Researcher: This site mixes exposed aromatic side chains with acidic ones, so a binder has to cover greasy surface while satisfying the polar groups beside it. The target is a CCDC93 N-terminal domain-containing protein from Protostomia, and the binder is a nanobody.

Target: DVKEDEDQNLKLQETIELLVASGFFRARIKGLSPFDKVVGGMVWCISVCSYDINVDLFFQENSTIGQKIALTEKIVNVLNLMKCPHRVDPHQIQGLDFIHIFPVVQWLVKKAIESRKDYEDENRSHALMHFNR

Starting nanobody: QVQLQESGGGLVQAGGSLRLSCAASGNISRNSVMGWYRQAPGKEREFVAGISYYGSTAYADSVKGRFTISRDNAKNTVYLQMNSLKPEDTAVYYCAVSLLLILGSKDGADYWGQGTQVTVSS

Modelled complex:
Amino acid sequence: DVKEDEDQNLKLQETIELLVASGFFRARIKGLSPFDKVVGGMVWCISVCSYDINVDLFFQENSTIGQKIALTEKIVNVLNLMKCPHRVDPHQIQGLDFIHIFPVVQWLVKKAIESRKDYEDENRSHALMHFNR
Amino acid sequence: QVQLQESGGGLVQAGGSLRLSCAASGNISRNSVMGWYRQAPGKEREFVAGISYYGSTAYADSVKGRFTISRDNAKNTVYLQMNSLKPEDTAVYYCAVSLLLILGSKDGADYWGQGTQVTVSS
Repeated sequence: DVKEDEDQNLKLQETIELLVASGFFRARIKGLSPFDKVVGGMVWCISVCSYDINVDLFFQENSTIGQKIALTEKIVNVLNLMKCPHRVDPHQIQGLDFIHIFPVVQWLVKKAIESRKDYEDENRSHALMHFNR
Repeated sequence: QVQLQESGGGLVQAGGSLRLSCAASGNISRNSVMGWYRQAPGKEREFVAGISYYGSTAYADSVKGRFTISRDNAKNTVYLQMNSLKPEDTAVYYCAVSLLLILGSKDGADYWGQGTQVTVSS
């Protein structure tokens, strides 16, 4: 109904803002689909974490249905390997269930920011965090 | 920072072949993608081909079957084998590295080379 659609759209907007905060500025591109914003952002955050998981998360915008299925299955596998505490199924990502996707993105963004602090000047990392306010 | 140096461009007759190379210096993440874009005079820059560290490839429809991208991870070098060249392939070809390869986007790379001219005469 209308209320449920508003809740999903609110979570989409919150997800976009988190991805921008992580450094994934493409989430603001007006012509980019919600799937490409969120899934591209998830791949971005995973890549920033510098995990050597030997899983090829090759991302293409405007991909086919089969490519979307394969990538989302790989993403869930990687999330399990990373010990993400928030359960999400590939079909929830494919179906743009932002209410269930949002906690995963929140966790990923936190991990990406933590990984940057390990390799960057602490003052520089704090400046980047303050930029979002 | 990543610096990219292309080589292999030149003048070739229609139907001919060229092989472009691009060497990257600096640190490149295993999750980044290397690839090629091109820009013809008066046109927007367009994606040509990309390749992940693990060997997954993507090609623009206009070059599928004629161009082959490959990558030597030990040398941080990407290659573009261009066969059956057409005058429409004439452009400046740019090597690119992206943490996220955006197929079809003119803005899809984080680092760019200076470009190498490919000219295909009829």

Modeller: All structures and outcomes here come from computation, with no experimental measurement. Numbering runs sequentially along each chain, without an antibody scheme. Replacements are always in the binder.

Researcher: Would Ser29 to Leu with Arg30 to Glu, both in CDR1, be worth keeping?

Modeller: No, predicted binding declines sharply. Ser29 has no stable contact, but Arg30 forms a salt bridge with target Asp52. Glutamate there could repel that aspartate, though the variant has no reliable pose to inspect.

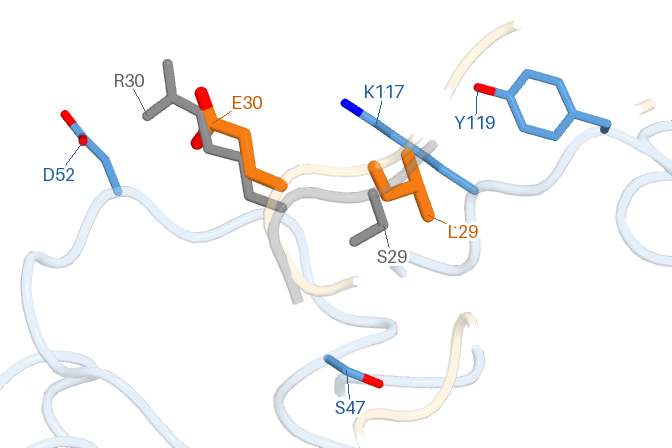
Arg30 to Glu and Ser29 to Leu near target Ser47 and Asp52, with old side chains gray, new ones orange and target residues blue. Here and below, any dashes link polar atoms that lie close in one sampled model; a bond that most other predictions lack is treated as absent in the text.

Researcher: Arg30 to Asp with Leu100 to Lys, in CDR3, binds about as well as the start. True or false?

Modeller: False; it is predicted to bind worse. The salt bridge disappears. Leu100 lies against target Phe24, Gly40, Val43 and Phe59, whereas lysine meets only target Trp44 in a shifted pose. Either change could contribute.

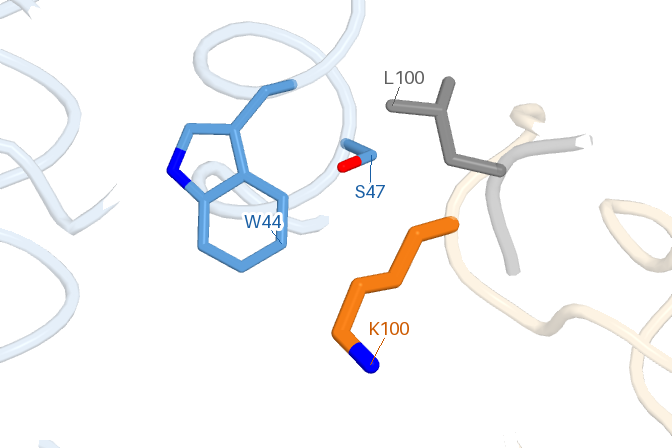
Leu100 to Lys near target Trp44 and Ser47, with the old binder overlaid on the new pose.

Researcher: Does Arg30 to Glu with Ser52 to Arg, in CDR2, outperform the start?

Modeller: No, it is predicted to underperform badly, and its placement is uncertain. Ser52 hydrogen-bonds to target Asp56 and touches target Phe58. Arginine may be too bulky there, and the salt-bridging Arg30 is again missing.

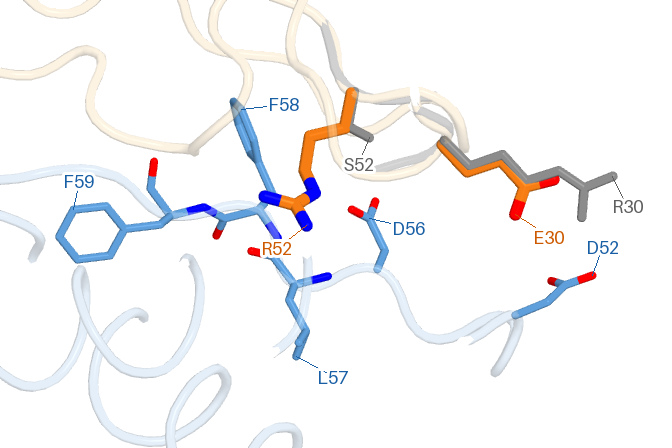
Ser52 to Arg and Arg30 to Glu near target Asp52, Asp56 and Phe58, overlaid on the earlier pose.

Researcher: Which way does Arg30 to Asn with Ala58 to Phe, in CDR2, move affinity?

Modeller: Downward, in the prediction. The new ring extends Ala58's contact with target Phe58 to target Gln60 and Gln67. However, the pose shifts, Asn30 finds no lasting partner, and binder Asn31, Ser56 and Ile102 lose contacts. The added surface apparently fails to compensate.

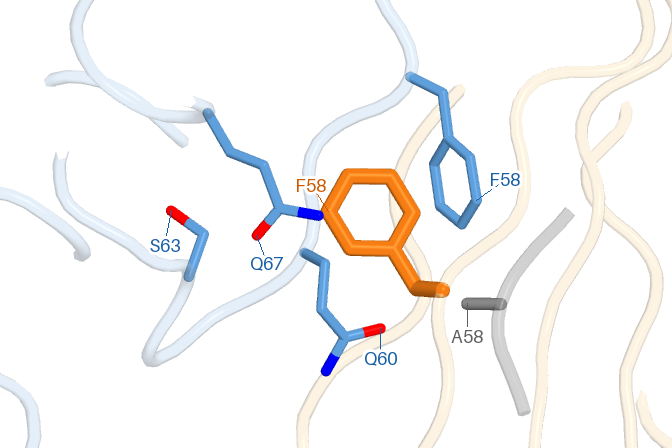
Ala58 to Phe near target Phe58, Gln60 and Gln67.

Researcher: Is Tyr53 to Arg with Ala58 to Lys worth adopting?

Modeller: No, modelled binding falls steeply, leaving no dependable pose. Tyr53, in CDR2, has no consistent target contact to lose. Lysine may be a poor neighbor for target Phe58, but the two effects cannot be separated.

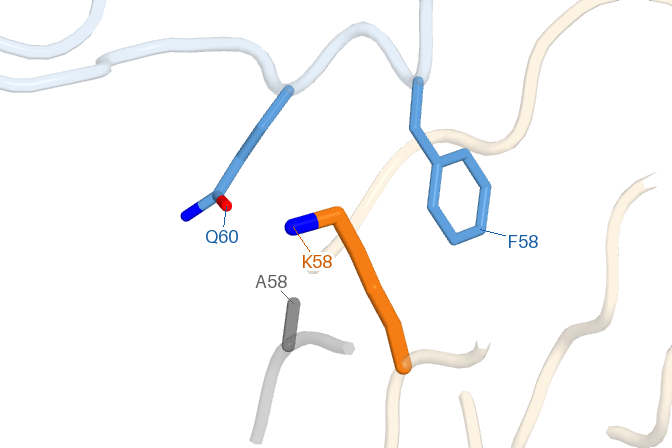
Ala58 to Lys near target Phe58 and Gln60.

Researcher: Suppose I claim that Ala58 to Val with Leu99 to His, in CDR3, roughly matches the start.

Modeller: True, they are predicted to bind about equally. Valine keeps the contact with target Phe58. Histidine retains leucine's contact with target Trp44 and adds target Ser47 and Val48, including a backbone hydrogen bond to Ser47. The pose shifts without a net gain, so the starting design remains the current lead.

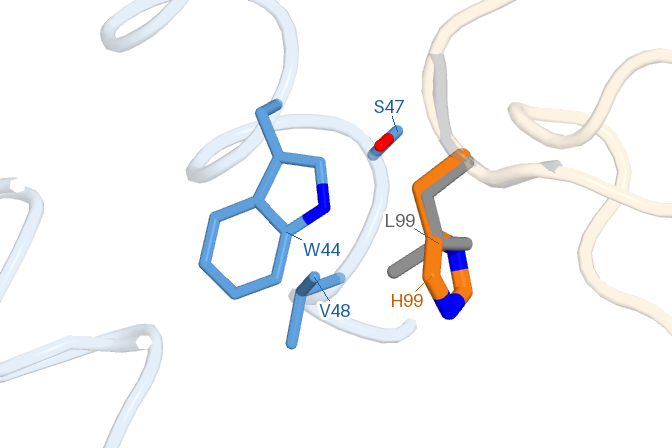
Leu99 to His near target Trp44, Ser47 and Val48, with the old binder overlaid on the new pose.

Researcher: Is it correct that Ser52 to Asn with Ile102 to Ala, in CDR3, beats the current lead?

Modeller: Incorrect; it is predicted to bind less well. Asparagine hydrogen-bonds to target Asp56 and the Leu57 backbone but gives up target Phe58. Isoleucine touches target Arg26, Phe59 and Glu61, while alanine reaches only Phe59. Lost packing may outweigh the extra bond.

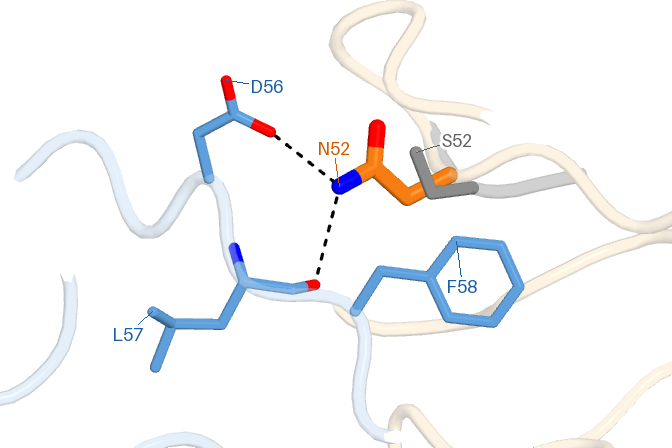
Ser52 to Asn near target Asp56, Leu57 and Phe58.

Researcher: What direction do you predict for Tyr54 to Trp, in CDR2, with Leu100 to Met?

Modeller: Affinity likely drops. Tryptophan covers the same target Asn54 and Asp56 as tyrosine. In a shifted pose, methionine trades leucine's hydrophobic patch for target Trp44 and Val48, possibly a poorer fit.

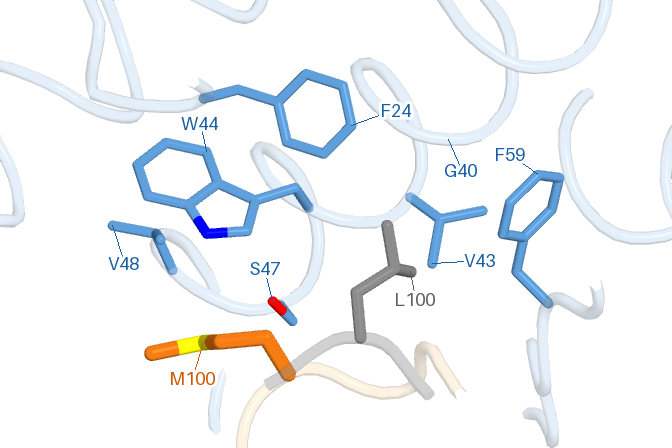
Leu100 to Met among target Phe24, Val43, Trp44, Val48 and Phe59.

Researcher: Would Leu100 to Asp with Leu101 to Tyr be worth keeping?

Modeller: Yes, predicted binding improves greatly, and this becomes the current lead. Leu101 touches only target Phe58. With the binder repositioned, Tyr101 lies against target Val43, Ser47 and Leu57 and forms a backbone-to-backbone hydrogen bond with target Phe59. Asp100 moves to target Trp44, as lysine and methionine did, so leaving the old patch need not be costly. The ring plausibly supplies a new anchor, though neither replacement is tested alone.

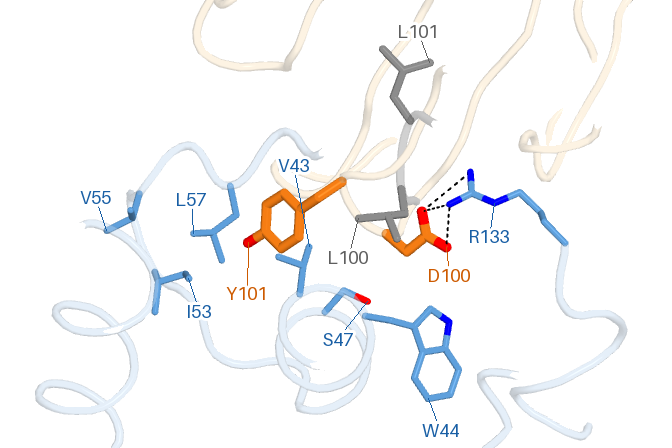
Leu101 to Tyr and Leu100 to Asp near target Val43, Trp44, Ser47 and Leu57, with the old binder overlaid on the new pose.

Researcher: Tyr54 to Phe with Tyr101 to Phe leaves binding about equal. True or false?

Modeller: False; the variant is predicted to bind better and becomes the current lead. Phe54 loses tyrosine's hydrogen bonds to target Ile53 and Asn54 but still covers target Asn54, Val55 and Asp56. Phe101 keeps the backbone bond and contacts target Val43, Ile53, Asp56, Leu57 and Phe58. Binder Leu103 loses a backbone bond, while binder Asn27 and Ser29 gain hydrogen bonds with target Tyr51. Removing a hydroxyl may let ring 101 settle into largely nonpolar surroundings.

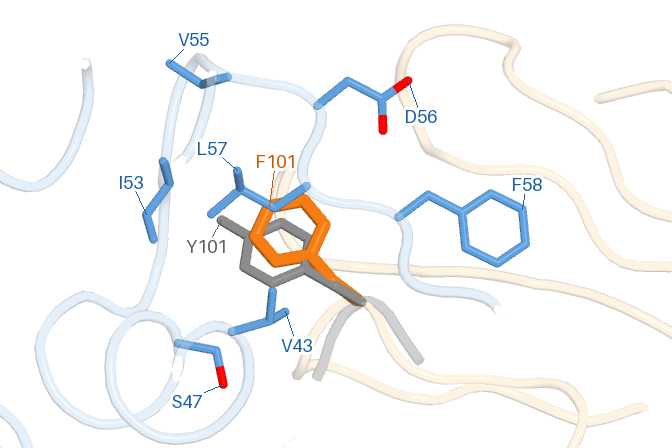
Tyr101 to Phe among target Val43, Ile53, Leu57 and Phe58.

Researcher: Does Ser56 to Gly, in CDR2, with Leu99 to Ile outperform the current lead?

Modeller: No, it is predicted to fall far short, without a trustworthy pose. Glycine cannot make serine's side-chain hydrogen bond to target Asp56. Leu99 only grazes target Ser47 and Tyr51, although a branched isoleucine might disturb the loop.

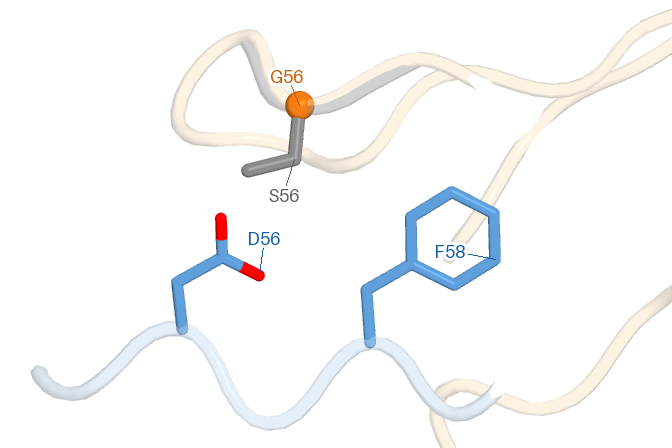
Ser56 to Gly near target Asp56 and Phe58, overlaid on the earlier pose.

Researcher: Where does affinity go with Ser52 to Asp and Ser105 to Pro, in CDR3?

Modeller: Sharply downward, by prediction, and no convincing pose emerges. Aspartate would put a negative charge where serine bonds to target Asp56. Proline could also constrain the loop where Ser105 meets target Arg26.

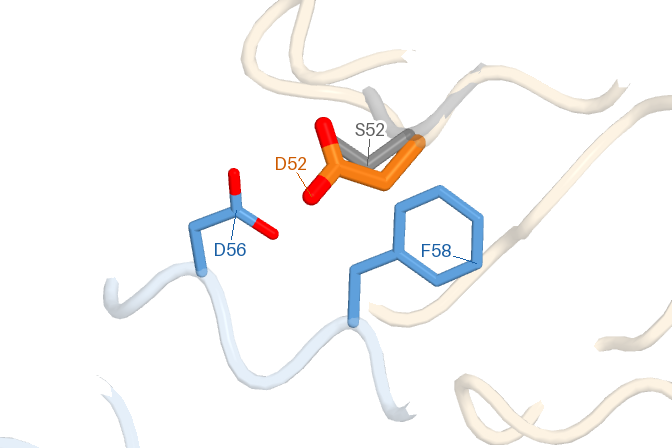
Ser52 to Asp near target Asp56 and Phe58, overlaid on the earlier pose.

Researcher: Would you adopt Phe54 to Tyr with Phe101 to Gln?

Modeller: No, computed binding declines greatly. Tyr54 regains a hydrogen bond to target Asn54. Gln101 bonds to the backbones of target Leu57 and Phe59, but its packing shrinks to Leu57, and binder Asn27 and Ser29 let go of target Tyr51. The previous lead differs only in having Tyr101 and is much closer to the current one, which suggests that the ring matters.

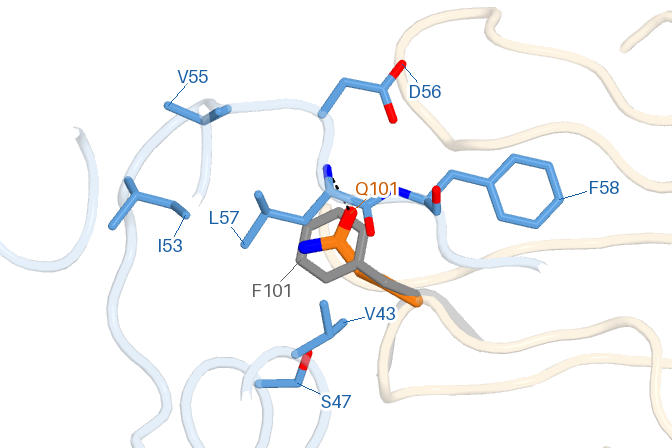
Phe101 to Gln among target Val43, Ile53, Leu57 and Phe58.

Researcher: Ser29 to Arg with Val33 to Ile, both in CDR1, matches the current lead. True?

Modeller: False; predicted binding is weaker. Isoleucine touches target Phe58 just as valine does. Arg29 still meets target Tyr51 but loses serine's bond to its backbone, and binder Asn27 and Arg30 lose hydrogen bonds too. The long side chain may unsettle this network.

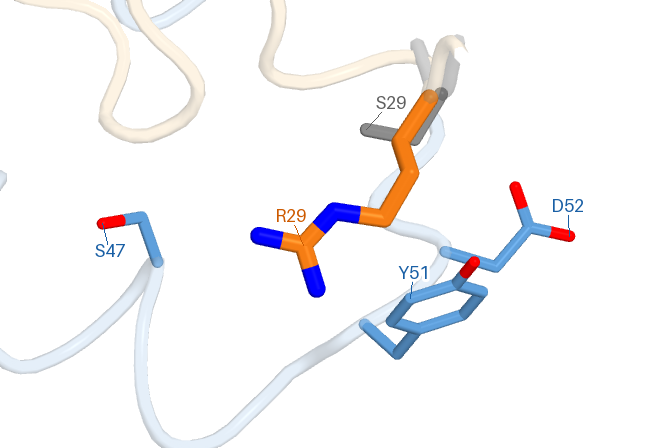
Ser29 to Arg near target Tyr51 and Asp52.

Researcher: Is it correct that Ser29 to Leu with Ser52 to Ala improves on the current lead?

Modeller: Incorrect; it is predicted to do far worse. Leu29 loses serine's contacts with target Tyr51 and Asp52. Ala52 touches target Asp56 without bonding to it. The pose shifts, and new backbone bonds from binder Tyr53 and Phe54 to that aspartate apparently cannot make up for both missing hydroxyls.

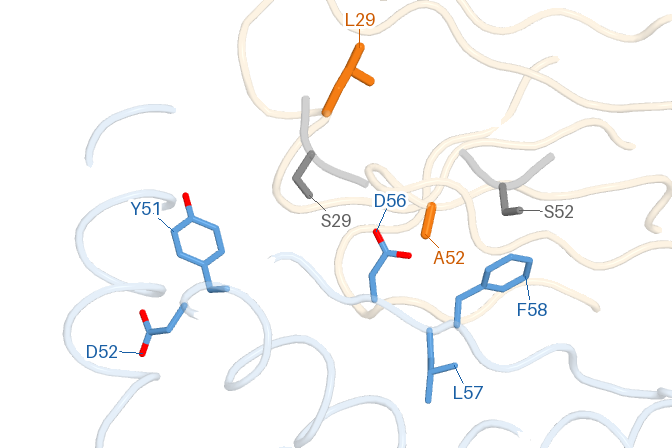
Ser52 to Ala and Ser29 to Leu near target Tyr51, Asp52, Asp56 and Phe58.

Researcher: Which design comes out best overall?

Modeller: The one carrying Tyr54 to Phe, Leu100 to Asp and Leu101 to Phe. It is predicted to bind far better than the start, with a confidently modelled interface.

Final nanobody: QVQLQESGGGLVQAGGSLRLSCAASGNISRNSVMGWYRQAPGKEREFVAGISYFGSTAYADSVKGRFTISRDNAKNTVYLQMNSLKPEDTAVYYCAVSLDFILGSKDGADYWGQGTQVTVSS

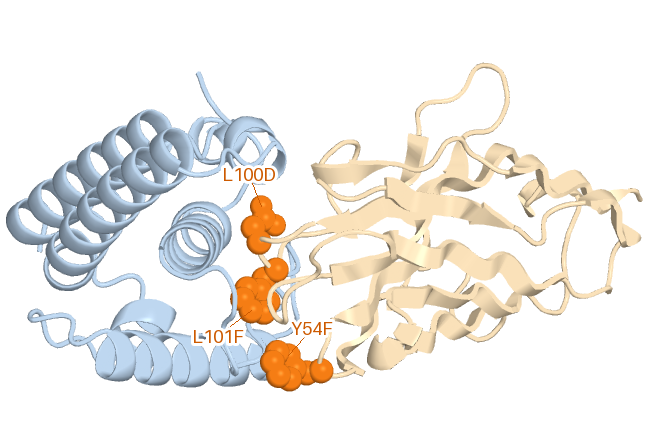
The final complex, with the target pale blue, the binder pale orange and side chains that differ from the start as orange spheres.

Researcher: So what does this target want from a binder?

Modeller: The predictions favor an aromatic anchor at binder position 101, set among target Val43, Ile53, Leu57 and Phe58 and backbone-bonded to target Phe59. The best design has phenylalanine there and at 54, with Asp100 and Ile102 against target Trp44, and small nonpolar Val33 and Ala58 against target Phe58.

Around that core, they favor binder Ser52 and Ser56 bonding to target Asp56, Arg30 pairing with target Asp52, and Asn27, Ser29 and Asn31 gripping the target loop around Tyr51. Since the replacements come in pairs, individual roles remain inferences. The predictions argue against acids facing those two aspartates, bulk at 29, removing the bonding serines, or trading the ring at 101 for a polar side chain.